# Tuning a helical minibinder against a gamma-glutamylcyclotransferase family protein

A surface that mixes aromatic rings, charged side chains and exposed loop backbone poses a chemical problem: a binder must cover greasy patches without stranding polar groups away from water. The target here, a gamma-glutamylcyclotransferase family protein from Burkholderiales, offered such a surface to a 75-residue minibinder. All structures and binding changes were computed from modelled interfaces, not measured.

Target: MRARSSGIAAWPKASTSRRNDAARCAAHRDHDMRDLLFVYGTLKQGFFNHHVNRGERVPGEFITRQRFPLVLISPRYLPWLVNAPGEGEHVVGELYRVDDDMLRAMDELERVGEAGWYERVGISVRALDDDEPEPLACHVYLGSRWRAEAEGIRLGPLPEYTRSHAELFLRSGPLTLG

Starting binder: MSEEDEAFQLLGILNNVLYYAEEIGLTEEQEEEIKEIVRKILKGEDLRKLEEFKEFIEILYEIMKEFWKKRGFRQ

Predicted complex (target, then binder):
């Protein structure tokens, strides 16, 4: 598969072209985006894992109506939103329109249902830039407290995962060679 | 998305691949290739216009997506 010869690295060919199923009408796909997903960490626009987020962003920033502890865990300062409602801060993030297929794919990536991994729950958020914001119901992935503690909490609770926090990820990895 | 945001996201992806390189199974040559790309980006070279660079980044995206499916994703 991958070559191990000196001097020339071999990489697999890109095979990400998505086949369009002619049986699926584009108009029907657009009508299936009925759920909202709140993201607070690396899935946000401009952050490391945004490429796996196939949702359509709702303009603006949103904040959780309940408090949750947003912490950065060891070793890489990655964000973990702890399932401990009422603790921590109101968390700022982004909201995305998603369909059932994306939620299933995200559940797989988050290993929902496995002990110590994420749970997908319903929460309420509101827009930051609205004088009279109505609450919006949305999905969010929350992680267990015991897993965050077992990994090691390095920072938080925080009200927002920012670019400066993401730079801690960069400084904790091989790129700190420079 | 701004050019600054794109560059930051690219550095994050490259760093992620390097951090998990052993677990992913990258060769030493593959790791060094990624490090050299990082050095060029940090020196201010704009690699985004090269088609081979675009193709390479898509390969890394797929590698990381498959890796996260097995290991578990952290938001």
């Amino acid at each position: 598969m991958r070559a191990r010869s000196s001097g020339i690295a071999a990489w697999p060919k890109a095979s990400t072209s998505r086949r369009n199923d002619a049986a699926r009408c584009a108009a029907h796909r657009d009508h299936d985006m009925r759920d909202l997903l709140f993201v607070y960490g690396t899935l946000k626009q401009g952050f490391f894992n945004h490429h796996v987020n196939r949702g359509e962003r709702v303009p603006g920033e949103f904040i959780t109506r309940q408090r949750f502890p947003l912490v950065l865990i060891s070793p890489r300062y990655l964000p973990w939103l702890v399932n401990a409602p009422g603790e921590g801060e109101h968390v700022v993030g982004e909201l995305y329109r998603v369909d059932d297929d994306m939620l299933r794919a995200m559940d797989e990536l988050e290993r929902v249902g496995e002990a110590g991994w994420y749970e997908r729950v319903g929460i309420s958020v509101r827009a930051l830039d609205d004088d009279e914001p109505e609450p919006l119901a949305c999905h969010v992935y929350l992680g267990s407290r015991w897993r965050a503690e077992a990994e090691g909490i390095r920072l938080g609770p925080l009200p927002e995962y920012t670019r400066s926090h993401a730079e801690l990820f960069l400084r904790s990895g091989p790129l700190t060679l420079g | 998305m701004s050019e600054e945001d794109e560059a930051f996201q690219l550095l994050g992806i490259l760093n992620n691949v390097l951090y998990y390189a052993e677990e992913i199974g990258l060769t030493e040559e593959q790791e060094e290739e990624i490090k050299e790309i990082v050095r060029k980006i940090l020196k201010g070279e704009d690699l985004r216009k090269l088609e081979e660079f675009k193709e390479f980044i898509e390969i890394l995206y797929e590698i990381m997506k498959e890796f996260w499916k097995k290991r578990g994703f952290r938001q």

Each round mutated the incumbent, the best binder so far. Residues belong to the binder unless identified as the target's.

## Round 1: p.Glu31Ile + p.Glu33Lys

In helix 2, Glu31 had no lasting contact, while Glu33 hydrogen-bonded to target Trp11. Predicted binding stayed about level, and the incumbent remained. Neither replacement held onto the target, suggesting that the hydrogen bond was dispensable.

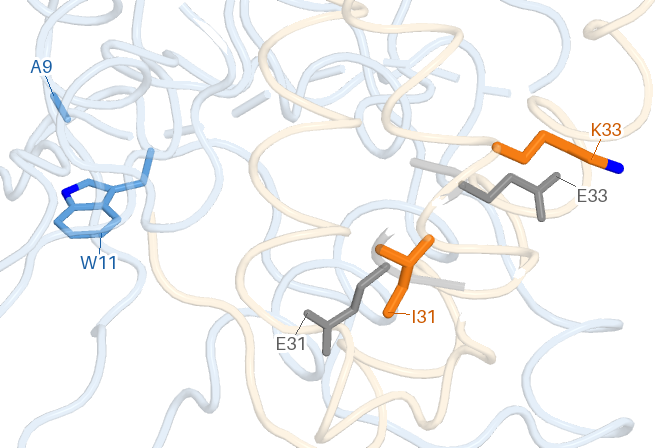
p.Glu31Ile + p.Glu33Lys near target Ala9 and Trp11, with old side chains gray, new ones orange and target residues blue. Each close-up shows one of several predicted models, with close polar atoms joined by dashes; the text follows the consensus of the predictions, so the two can differ.

## Round 2: p.Tyr19Trp + p.Ile24Leu + p.Val38Phe

Tyr19 in helix 1 lay against target Arg76 and Pro174, Val38 met target Leu175, and Ile24 had no steady partner. The prediction hardly moved, so nothing was kept. Trp19 additionally reached target Pro75 and Gly173, and Phe38 target Leu177; larger rings apparently fitted without profit.

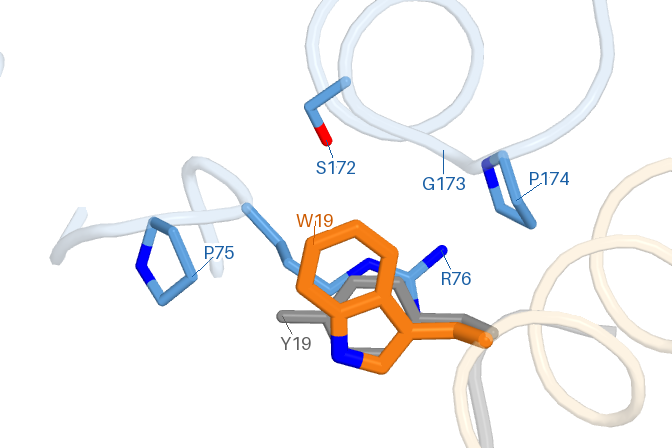
p.Tyr19Trp beside target Pro75, Arg76, Gly173 and Pro174.

## Round 3: p.Asn15Pro + p.Leu18Lys + p.Arg74Glu

Asn15 hydrogen-bonded to target Arg76 and touched target Leu170, Leu18 contacted target Leu175, and Arg74 in the tail formed a salt bridge with target Glu151. The variant was predicted to bind far more weakly and was discarded. No reliable pose emerged. A proline within helix 1, a charge on a greasy contact and a reversed charge were all plausible culprits.

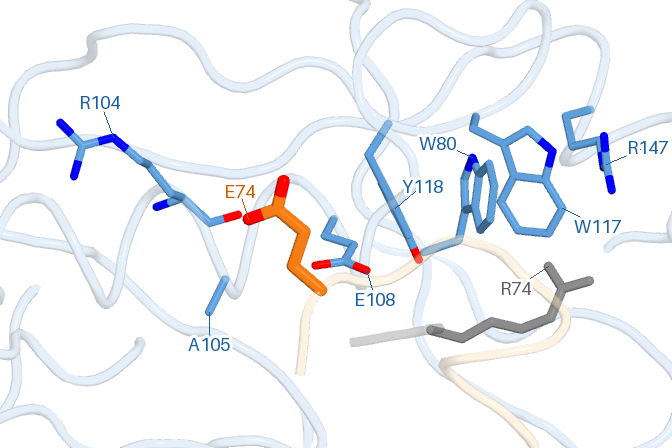
p.Arg74Glu overlaid on the incumbent's pose, near target Trp80, Glu108, Trp117 and Arg147.

## Round 4: p.Ile24Trp + p.Glu33Gly + p.Lys69Gly

Ile24 lacked a steady partner, Glu33 bonded to target Trp11, and Lys69 grazed target Leu109. This set came out behind in the prediction and was dropped. Its placement was too uncertain to interpret, though the glycines may have loosened helices 2 and 3.

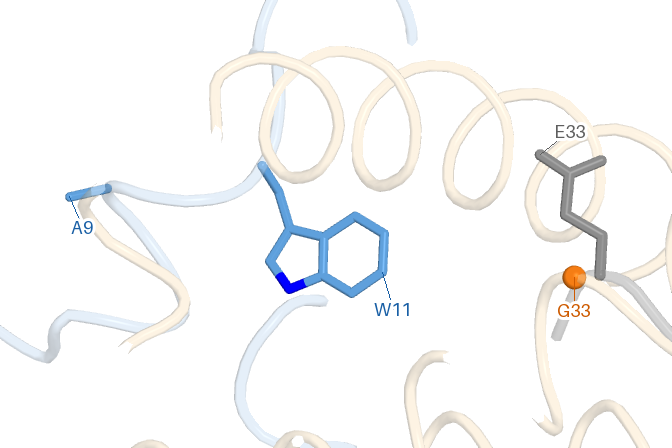
p.Glu33Gly near target Ala9 and Trp11.

## Round 5: p.Gln30Glu

Gln30 in helix 2 rested on target Trp11 and hydrogen-bonded to the backbone of target Ala10. Predicted binding was essentially unchanged, leaving the incumbent in place. Glu30 kept neither contact, so they probably contributed little.

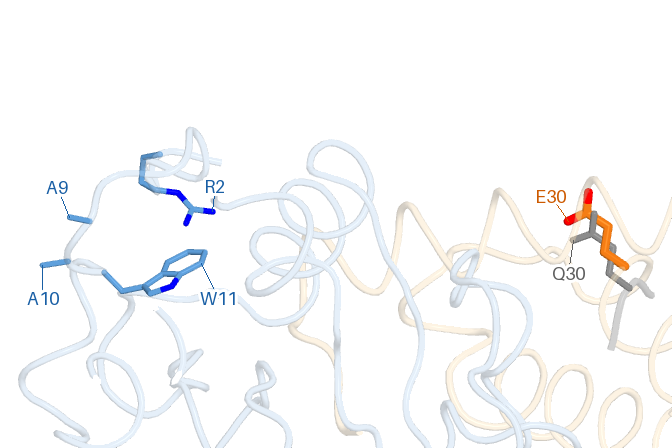
p.Gln30Glu near target Arg2, Ala10 and Trp11.

## Round 6: p.Thr27Ile + p.Ile63Tyr

Thr27, in a loop, had no regular contact; Ile63 in helix 3 leaned on target Trp11. The pair tied with the incumbent in the prediction and was not retained. Ile27 found no partner, and Tyr63 only brushed target Pro12, Lys13 and Ala14, suggesting an undemanding edge.

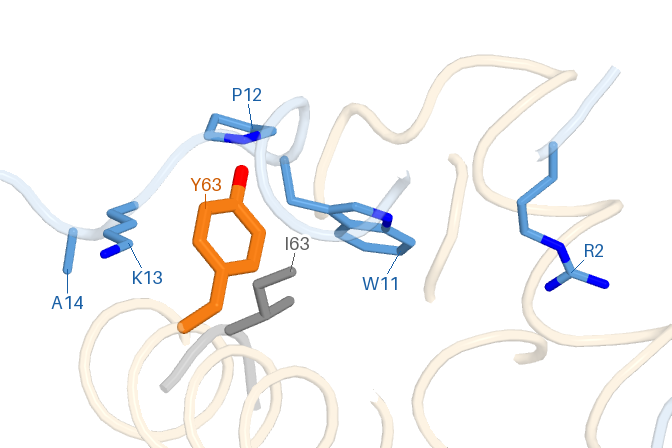
p.Ile63Tyr beside target Trp11, Pro12, Lys13 and Ala14.

## Round 7: p.Gly12Gln + p.Ile34Val

Gly12 in helix 1 scarcely reached target Phe48, Phe169 and Leu170, while Ile34 contacted target Trp11. The variant was predicted to bind much more tightly and became the incumbent. Gln12 nestled among those residues and target Phe47, hydrogen-bonding to the target backbone at Gly46 and Phe48. Val34 kept its predecessor's contact. Filling a gap while satisfying backbone groups was the likelier explanation, although neither mutation was tested alone.

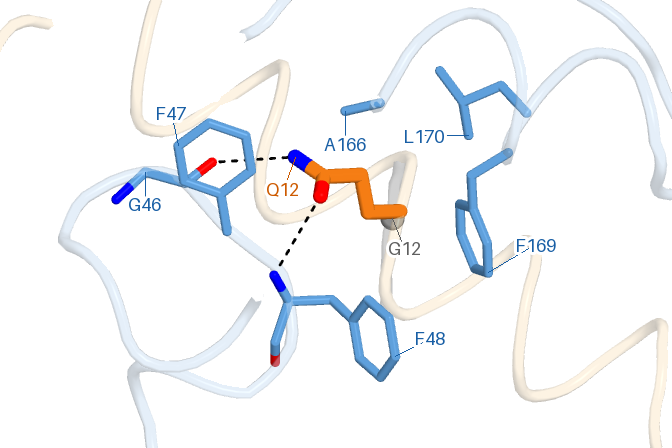
p.Gly12Gln among target Gly46, Phe47, Phe48, Phe169 and Leu170.

## Round 8: p.Gln9Tyr + p.Leu47Met + p.Tyr61Phe

Gln9 touched target Gly46 and Phe47, Tyr61 touched target His51, and Leu47 had no steady contact. The model saw little difference in binding, and the incumbent stood. Tyr9 added target Phe48 and Phe61 stayed on target His51, but peripheral contacts from Met1 and Leu42 disappeared, perhaps offsetting any benefit.

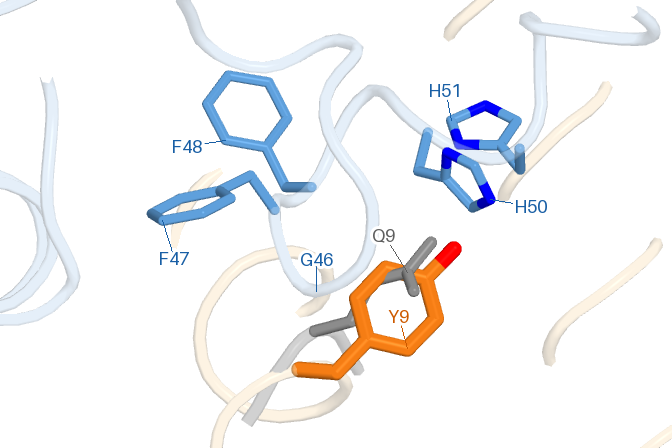
p.Gln9Tyr beside target Gly46, Phe47, Phe48 and His51.

## Round 9: p.Glu6Arg + p.Arg71His + p.Arg74Tyr

Glu6 had no lasting partner, and Arg71 made a backbone hydrogen bond with target Arg111. Arg74 now merely skimmed target Trp80, Trp117 and Tyr118. The trio came out ahead in the prediction and was carried forward. Arg6 stayed unengaged and His71 grazed target Trp117. Tyr74 settled against target Ile73, Leu78 and Trp80, hydrogen-bonding to target Glu151 and, through its backbone, to target Thr42 and Asn49. A ring probably suited this largely nonpolar pocket, though the credit could not be separated.

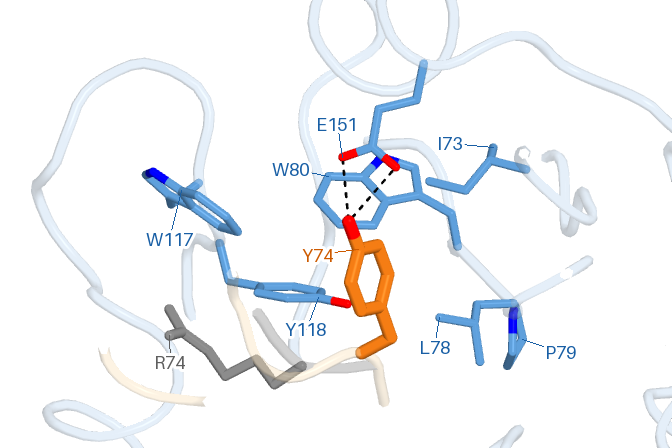
p.Arg74Tyr among target Ile73, Leu78, Trp80 and Glu151.

## Round 10: p.Tyr74Phe

Tyr74 occupied that pocket with its hydroxyl bonded to target Glu151. With phenylalanine, the binder was predicted to bind more tightly, making a new incumbent. Phe74 lost target Glu151 but preserved the nonpolar packing and backbone bonds. The hydroxyl's bond may not have repaid the cost of leaving water.

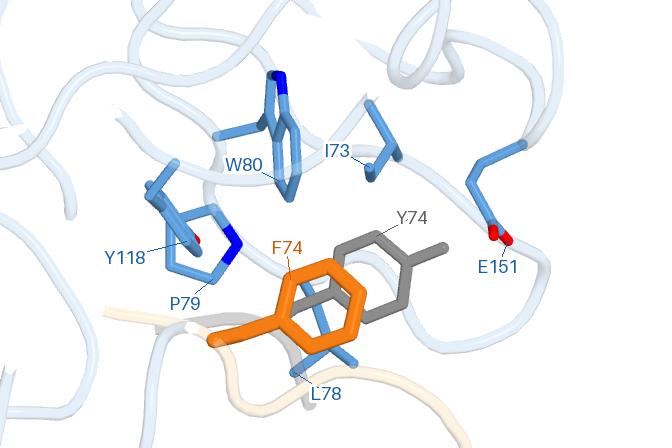
p.Tyr74Phe among target Ile73, Leu78, Trp80 and Glu151.

## Round 11: p.Glu33Lys + p.Leu42Lys + p.Tyr61Arg

Glu33 grazed target Trp11, and Leu42 contacted target Leu177. Tyr61 covered target His51 and Val52 and hydrogen-bonded to target Asn49. Weaker binding was predicted, and the set was rejected. Lys33 made no steady contact, Arg61 bonded to target His51, and Lys42 only brushed target Leu175. Losing the leucine pairing may have hurt, but no mutation was isolated.

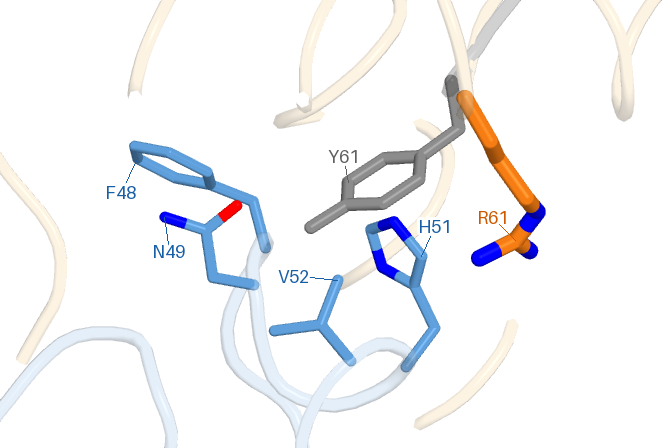
p.Tyr61Arg near target Asn49, His51 and Val52.

## Round 12: p.Gln12Tyr + p.Asn15Asp

Gln12 hydrogen-bonded to the target backbone at Gly46 and Phe48; Asn15 bonded to target Arg76 and the backbone of target Leu170. The pair fell behind in the prediction and was set aside. The pose shifted, with Tyr12 against target Phe48, Asn49 and Phe169, and Asp15 salt-bridged to target Arg76. These contacts apparently could not replace the amides' bonds to backbone.

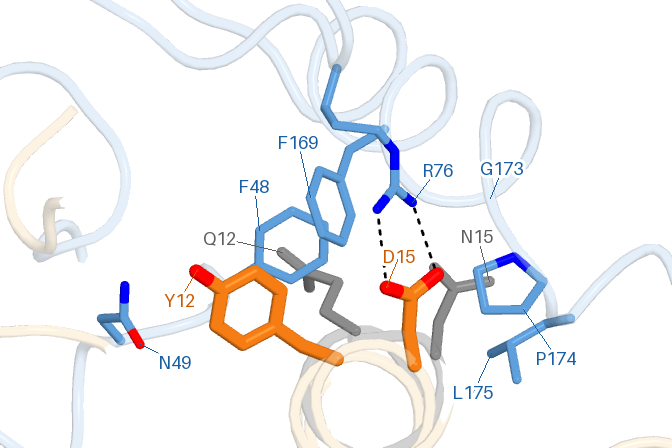
p.Gln12Tyr + p.Asn15Asp near target Phe48, Arg76 and Phe169.

## Round 13: p.Lys65Ala

Lys65 in helix 3 lightly touched target Val52 and Leu109. The alanine variant was predicted to bind more weakly and was not kept. Ala65 lost touch with the target, and Tyr61 lost target Asn49 and Val52. Lysine's long carbon chain may have supported local packing, though such light contacts explained the result poorly.

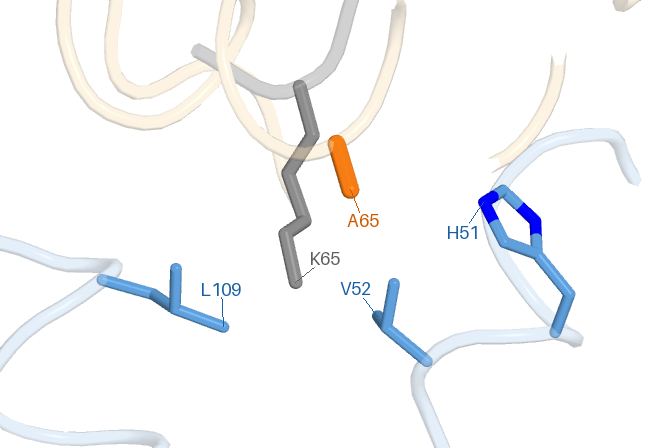
p.Lys65Ala near target His51, Val52 and Leu109.

## Round 14: p.Phe73Trp

Phe73 in the tail lay against target Asn49, Val52, Leu109 and Glu110. Tryptophan came out behind in the prediction, so phenylalanine stayed. Trp73 moved to target Ile73, Leu78 and Trp80, the pocket Phe74 had occupied. The bulkier ring possibly made it harder to seat both neighbors well.

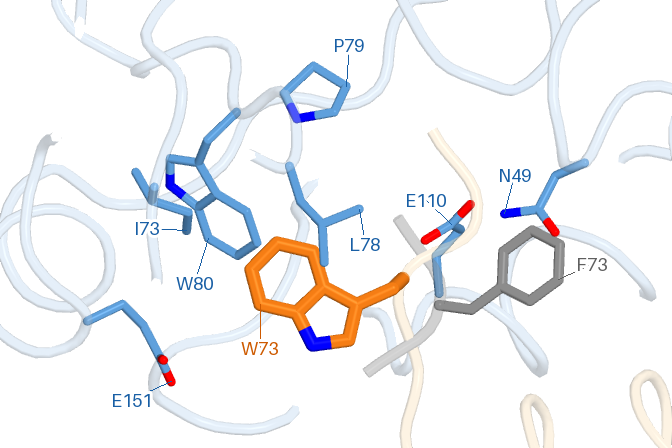
p.Phe73Trp among target Asn49, Ile73, Leu78 and Trp80.

## Round 15: p.Leu11Phe + p.Tyr19Phe

Leu11 grazed target Leu170, while Tyr19 rested on target Arg76, Gly173 and Pro174. Predicted binding was much weaker, and both mutations were dropped. Phe11 pressed on target Leu170 and Phe19 stayed near target Arg76, but Gln12 lost its bond to target Phe48. Either added bulk at 11 or the missing hydroxyl at 19 could have unsettled helix 1.

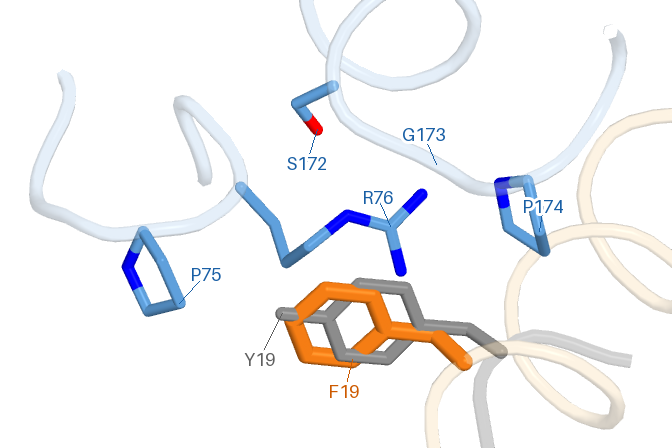
p.Tyr19Phe beside target Pro75, Arg76 and Pro174.

## Round 16: p.Tyr19Glu

Here Tyr19, the ring against target Arg76, Gly173 and Pro174, changed alone. The variant came out far behind in the prediction and was discarded. Glu19 formed a salt bridge with target Arg76, but Asn16 lost its bond to that arginine. Since tryptophan had been tolerated, a broad ring seemingly served this patch better than a complementary charge.

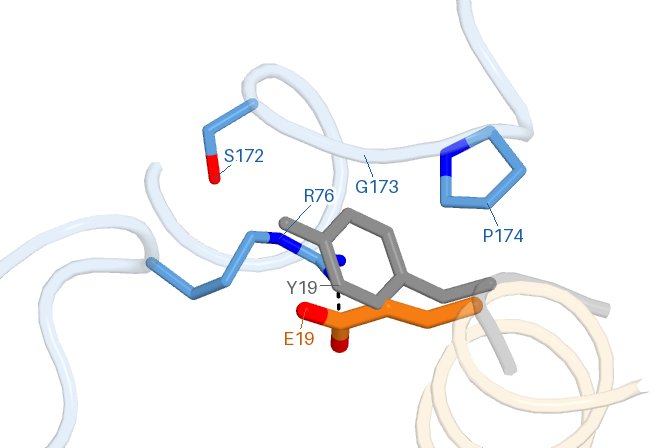
p.Tyr19Glu beside target Arg76, Gly173 and Pro174.

## Round 17: p.Gln30Glu + p.Tyr61Lys

Gln30 touched target Trp11; Tyr61 contacted target Asn49, His51 and Val52. The pair was predicted to bind more tightly and became the incumbent. Glu30 met target Gly7 and hydrogen-bonded to the backbone of target Ile8, while Lys61 had no steady contact. Ile24 gained target Trp11, and Phe73 left its earlier patch. Because p.Gln30Glu alone had been neutral in an earlier background, the gain may have needed Lys61 or the intervening mutations.

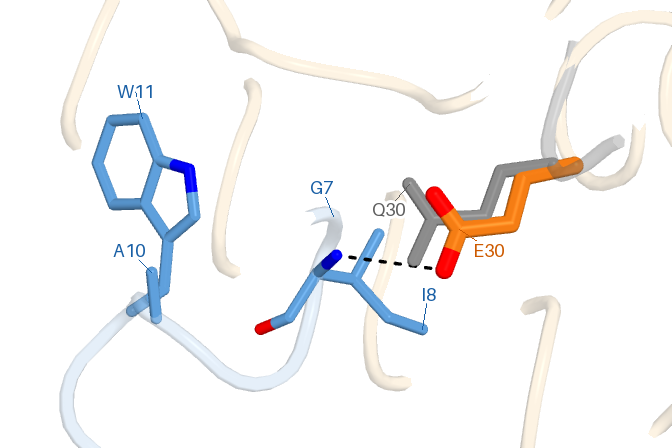
p.Gln30Glu near target Gly7, Ile8 and Trp11.

## What the target wants from a binder

The round 17 design was the overall best, predicted to bind far more tightly than the start, with a confidently modelled interface. It carried p.Glu6Arg + p.Gly12Gln + p.Gln30Glu + p.Ile34Val + p.Tyr61Lys + p.Arg71His + p.Arg74Phe.

Final binder: MSEEDRAFQLLQILNNVLYYAEEIGLTEEEEEEVKEIVRKILKGEDLRKLEEFKEFIEILKEIMKEFWKKHGFFQ

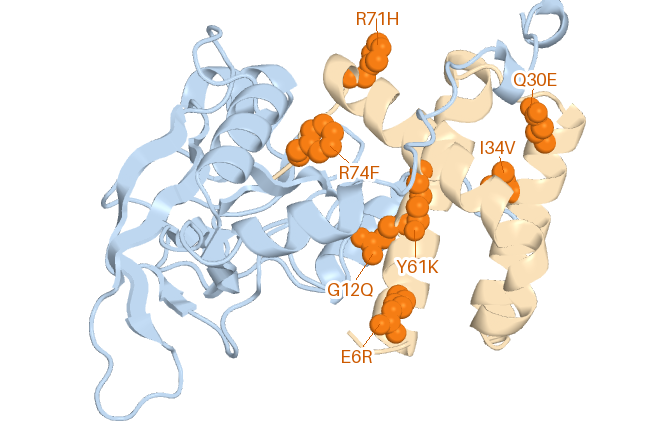
The final complex, with the target pale blue, the binder pale orange and side chains that differ from the start as orange spheres.

Along helix 1, the predictions favored Gln12 and Asn15, amides able to bond to target backbone, and Tyr19, a broad ring against target Arg76 and Pro174. Phe8 covered target Leu170 throughout the start and finish, but was never mutated.

In the tail, they favored phenylalanine at both 73 and 74. These rings traded places in the final model, with Phe73 against target Ile73, Leu78 and Trp80, and Phe74 against target Asn49, Val52 and Leu109, so their exact seating remained uncertain. The unmutated Gln75 bonded to target Gly41, Thr42 and Glu110. In helix 3, lysine was preferred over alanine at 65, while 61 did not need a ring.

The predictions argued against glutamate at 19, tryptophan at 73, and combinations that put proline or glycine into helices. Overall, they favored snug nonpolar packing and satisfied backbone groups over new salt bridges.